A binder at this site on copper resistance protein C from Thiothrix had to deal with mixed chemistry. The surface, mostly strands and loops, set methionines among asparagines, charged side chains and backbone groups. The problem was to cover the nonpolar patches while leaving the polar groups with partners.

The target sequence was: MKLMKILAATLLLVSSSVFAHTSLKSSVPANNAMLDKAPTELSLTFGAKVKLVGLTVVDSKGAKVALDFKAPKDMQTSFTQKLPMLKPEMYTVAWVMMGADMHKMSGKFGFMVHGPNGAMPQSHDAMPHPH

The starting binder was a nanobody: QVQLQESGGGLVQAGDSLRLSCAASGRISSNDIMGWFRQAPGKEREFVAASSTRTYVADSVKGRFTISRNNAKNTVYLQMNSLKPEDTAVYYCVAQGETSSGSSSGGNTEWYWGQGTQVTVSS

All structures and binding changes here came from computation, and none was measured. Residues are numbered sequentially along each chain, not by an antibody scheme, and belong to the binder unless marked as the target's.

In the starting model, I33 in CDR1 and A50 and Y56 in CDR2 surrounded target M34. Framework residues F37 and W113 joined V94 and W111 of CDR3 around target M90, while E110 formed a salt bridge with target K108. This nanobody began as the current lead, the best design so far, on which each new design was built and against which it was judged.

The first design, Q96→T + S103→Q + T109→E in CDR3, was predicted to weaken binding greatly. Q96 had hydrogen-bonded to target N31 and N32, which the shorter threonine might not reach. The variant could not be placed reliably, however, and no single replacement could be blamed.

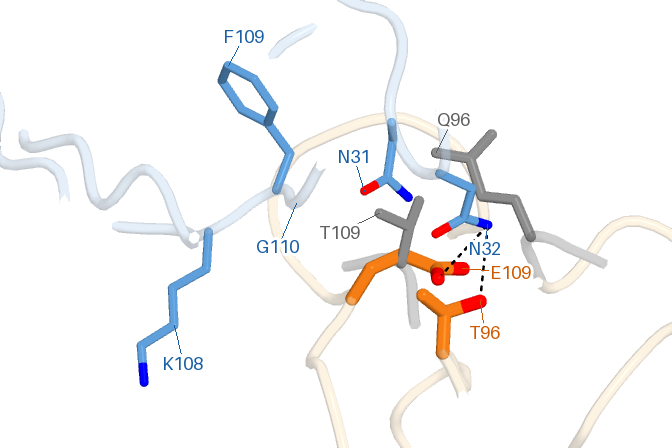
Binder replacements T109→E + Q96→T near target N31, N32 and K108, with old side chains gray, new ones orange and target residues blue. Here and below, any dashes link polar atoms that lie close in one sampled model; some don't hold up in repeat predictions, and the text doesn't count them.

S52→P + N108→R + E110→K was predicted to weaken binding. No dependable pose emerged. The two CDR3 replacements removed the acidic partner of target K108 and put positive charges near it, so repulsion was a plausible cause, though the CDR2 proline may also have mattered.

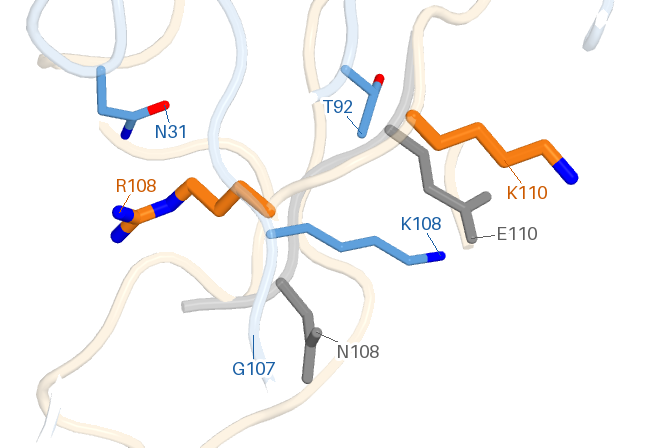
N108→R + E110→K near target G107 and K108, with the variant laid onto the earlier design's pose.

For S52→G + S103→N + W111→F, the prediction was much stronger binding, and this design became the current lead. W111 had lain against target M90, F111 and M112 and hydrogen-bonded to the backbone of target Y91. The smaller phenylalanine rested on target M90 and G110 in a shifted pose. Some contacts elsewhere were lost, but A50 reached target M112, N108 bonded to the backbone of target K108, and T109 bonded to target N31. G52 and N103 only grazed the target, so the gain may have come from reseating the whole binder.

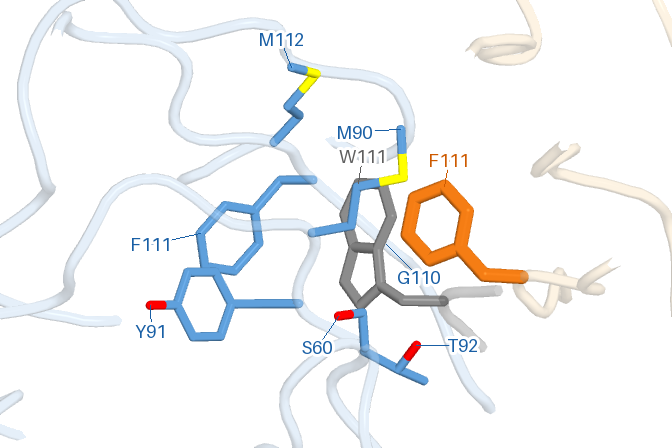
W111→F beside target M90, Y91, G110 and M112.

Q96→Y + F111→W was predicted to weaken binding. Tryptophan recovered its earlier contacts, and tyrosine spread over target N31, N32 and G110. Yet the pose moved, and the new hydrogen bonds from N108 and T109 disappeared. The two larger rings apparently gained local contact at the expense of the CDR3 stretch between them.

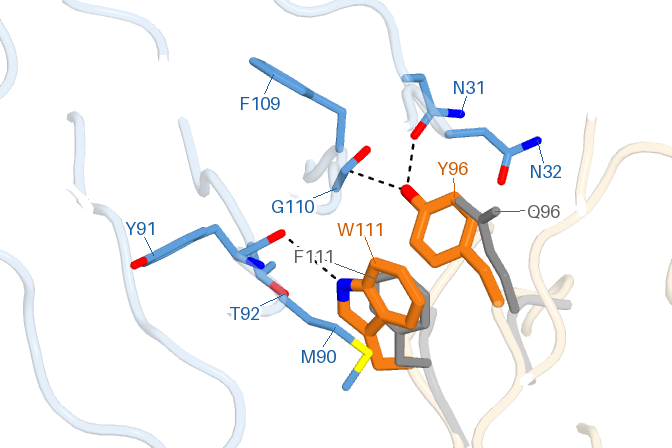
F111→W + Q96→Y near target N31, N32 and M90, with the old binder laid onto the new pose.

A large loss of binding was predicted for D32→R + G102→A + F111→I, which gave no trustworthy pose. Branched isoleucine may have fitted target M90 and G110 less well than a flat ring, but the charge reversal in CDR1 and the lost glycine in CDR3 were also candidates.

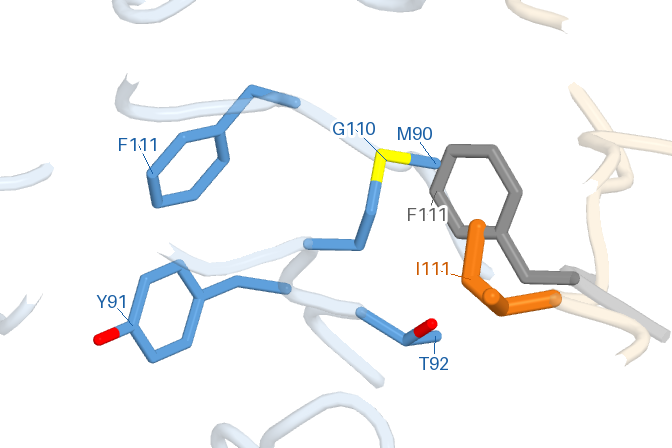
F111→I beside target M90 and G110.

S105→G + N108→R was predicted to weaken binding. In a shifted pose, G105 paired with the backbone of target L24, and R108 used its own backbone to bond to that of target K108, which N108 had also engaged. Further hydrogen bonds appeared elsewhere, so the contacts did not explain the loss.

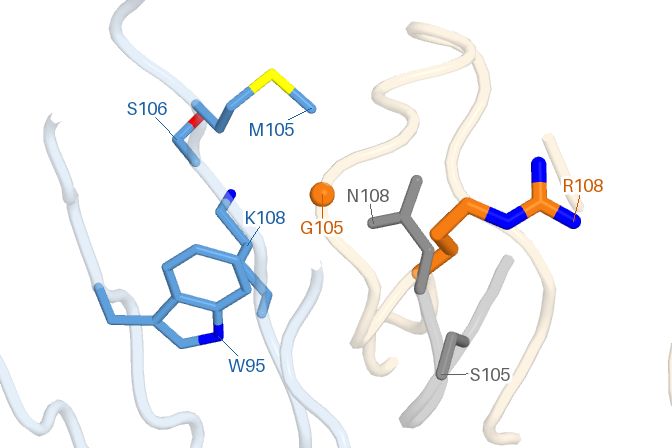
S105→G + N108→R near target W95, M105, S106 and K108, with the old binder laid onto the new pose.

The single replacement G106→V was predicted to strengthen binding and was carried forward. Glycine had made no lasting contact, and valine merely brushed target S23 and L24. Nearby N103, however, now lay against target M105 and hydrogen-bonded to the backbone of target K104 and S106. Valine restricts a backbone far more than glycine does, so it probably favored a CDR3 shape that suited this target strand.

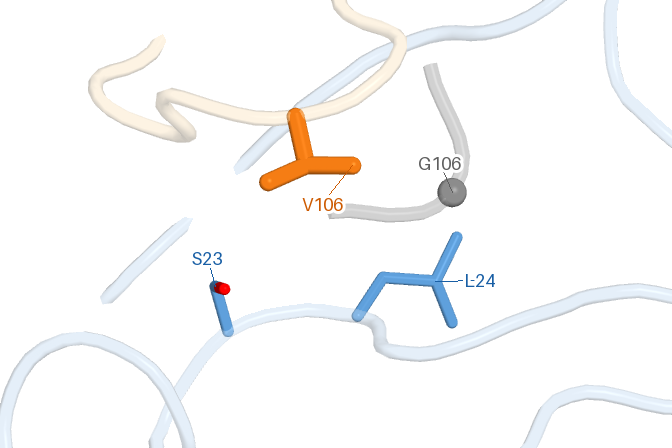
G106→V near target S23 and L24, with the old binder laid onto the new pose.

With R54→S + E110→A, predicted binding weakened. Two salt bridges vanished together, from R54 in CDR2 to target D36 and from E110 to target K108. Neither short side chain offered a substitute, and the pose shifted. Charge pairing seemed useful, although the share of each bridge was unresolved.

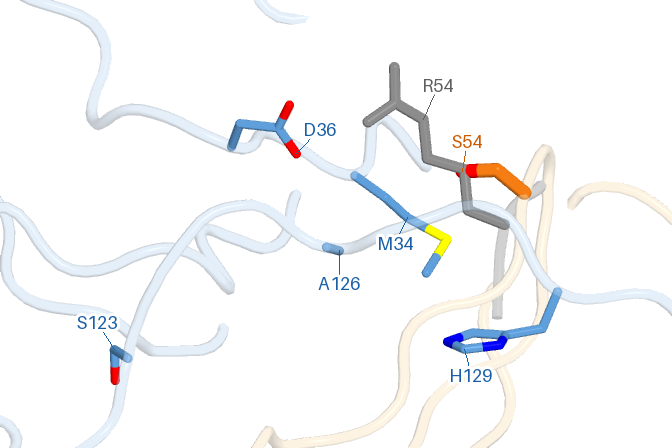
R54→S near target M34 and D36.

Y56→F + V57→Y in CDR2 was predicted to strengthen binding, and both replacements entered the current lead. Y56 had touched target M34 and H114 and hydrogen-bonded to target D36. Phenylalanine gave up that bond but nestled among target M34, L35, D36, M112 and H114. Position 57, previously without a steady contact, gained a hydrogen bond from its backbone to target H114. Either change could have supplied the benefit.

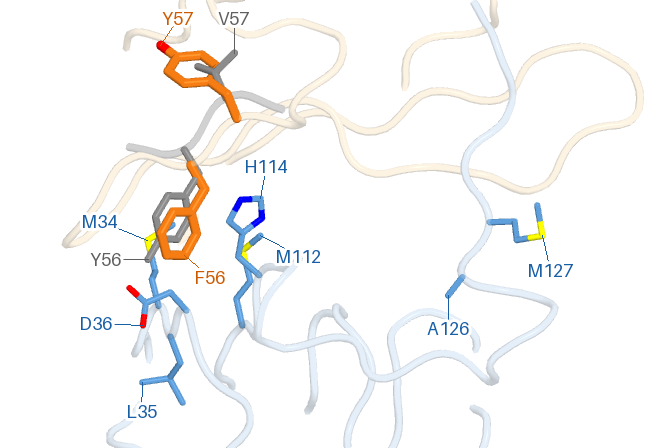
Y56→F + V57→Y among target M34, L35, D36, M112 and H114.

D32→G + Q96→N + S105→G left predicted binding essentially unchanged, and the current lead stayed. D32 and S105 had hardly met the target, and asparagine kept an amide at position 96, bonding to target N31 and N32. New contacts from I33 may have offset hydrogen bonds lost by N103.

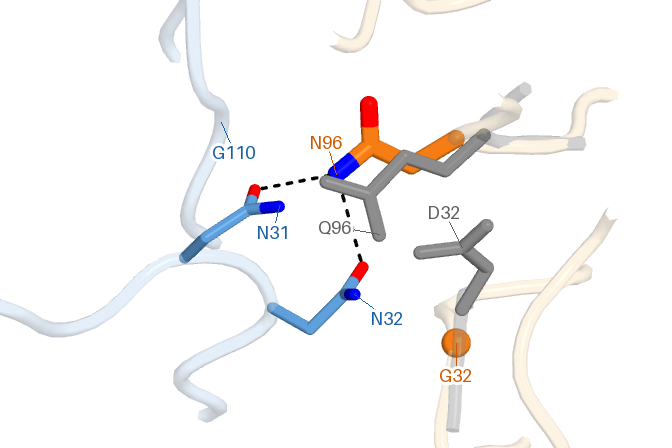
Q96→N + D32→G near target N31, N32 and G110.

I33→T + F56→Y was predicted to weaken binding sharply, and the model could not settle on a pose. Both original residues had lain against target M34, and both replacements brought a hydroxyl to that nonpolar patch. Earlier leads had tolerated Y56, which cast suspicion on threonine without isolating it.

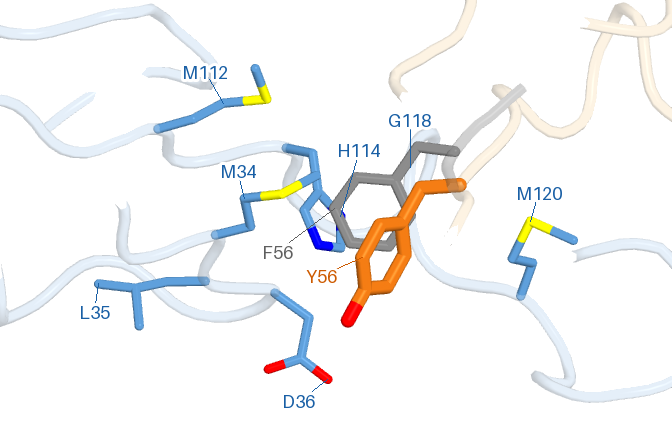
F56→Y near target M34, D36, M112 and H114.

On its own, the reversion G52→S was predicted to weaken binding greatly. Serine pressed against target M34, which glycine had only skimmed, while R54 lost its packing there and F56 lost contact with target M112. Glycine's value in this lead probably lay in leaving room for its CDR2 neighbors.

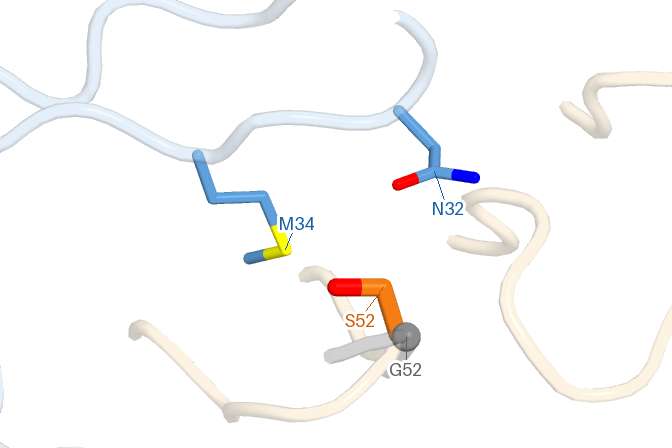
G52→S beside target N32 and M34.

Weaker binding was predicted for F56→I + F111→Y. Isoleucine retained only target M34 and H114 from the ring's partners, and the backbone bond of Y57 was lost. Y111 kept its packing, extended it to target Y91 and bonded to the backbone of target F111. The visible damage thus lay in CDR2, though a cost from the tyrosine could not be excluded.

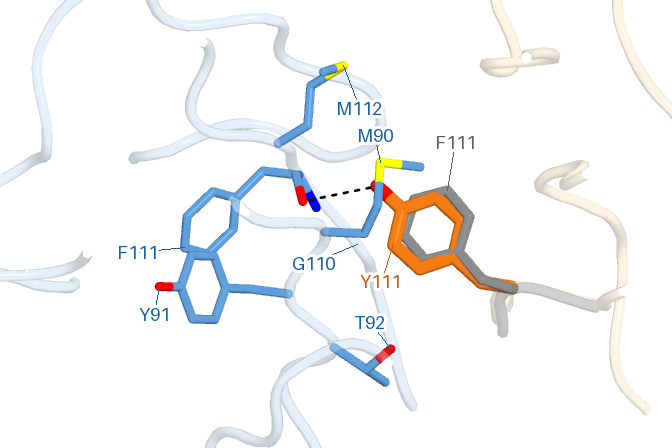
F111→Y in the binder, beside target M90, Y91, G110 and F111.

I33→M + T53→P was predicted to weaken binding. Methionine reached beyond isoleucine's partners to target F111 and M112, and proline settled against target N32 and M34, which threonine had scarcely touched. Meanwhile Q96 lost its bond to the backbone of target G110, and W113 lost its packing against target M90. The added contact may have disturbed the fit elsewhere.

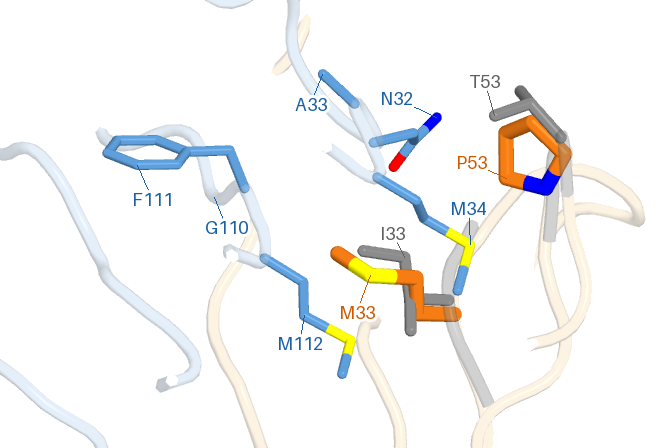
I33→M + T53→P near target N32, M34, F111 and M112.

G52→L + N108→F was predicted to weaken binding severely and yielded no reliable pose. Leucine plausibly crowded target M34, as even serine had seemed to do. Phenylalanine also removed a polar side chain from a position that had hydrogen-bonded to the backbone of target K108.

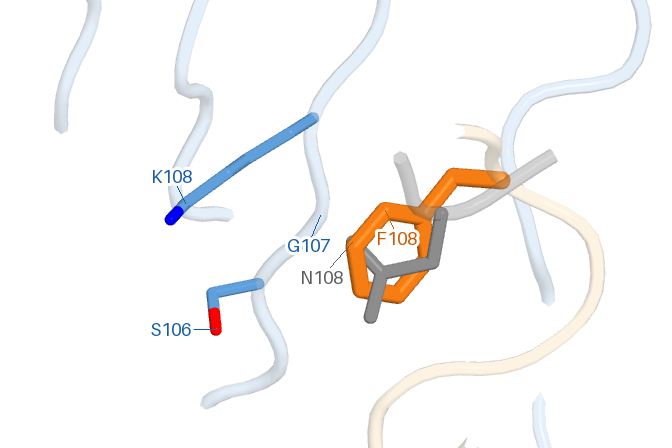
N108→F near target S106, G107 and K108.

The best design overall carried S52→G + Y56→F + V57→Y + S103→N + G106→V + W111→F. It had a confidently modelled interface and was predicted to bind much more strongly than the starting nanobody.

Its sequence was: QVQLQESGGGLVQAGDSLRLSCAASGRISSNDIMGWFRQAPGKEREFVAASGTRTFYADSVKGRFTISRNNAKNTVYLQMNSLKPEDTAVYYCVAQGETSSGNSSVGNTEFYWGQGTQVTVSS

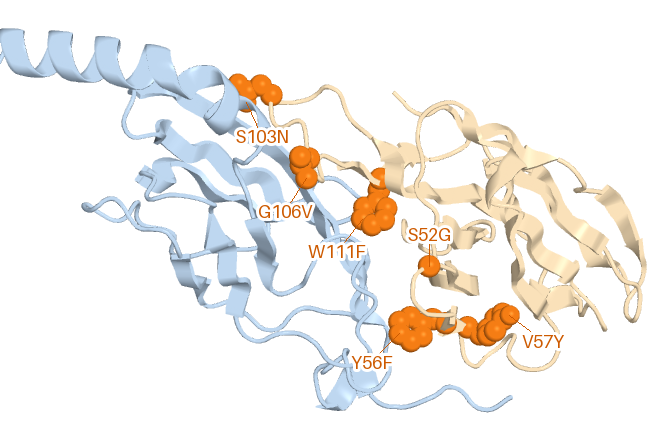
The whole final complex, with the target pale blue, the binder pale orange and side chains that differ from the start as orange spheres.

The predictions favored closely fitted nonpolar cover for the target's methionines. I33 and F56 met target M34, F47, A50 and F56 met target M112, and F37, V94, F111 and W113 met target M90. Phenylalanine was the favored choice at positions 56 and 111, though always tested alongside other replacements. Around this core, the favored polar groups were an amide at position 96 for target N31 and N32, a positive charge at 54 for target D36, and a negative charge at 110 for target K108. N103, S104, N108 and T109 hydrogen-bonded along the backbone of the target strand from K104 to K108.

The cleanest evidence supported glycine at 52 and valine at 106, both of which seemed to act through their neighbors. The predictions argued against a side chain at 52 and, less directly, against removing the salt bridges, adding hydroxyls beside target M34, or enlarging residues whose new contacts came at the cost of existing ones.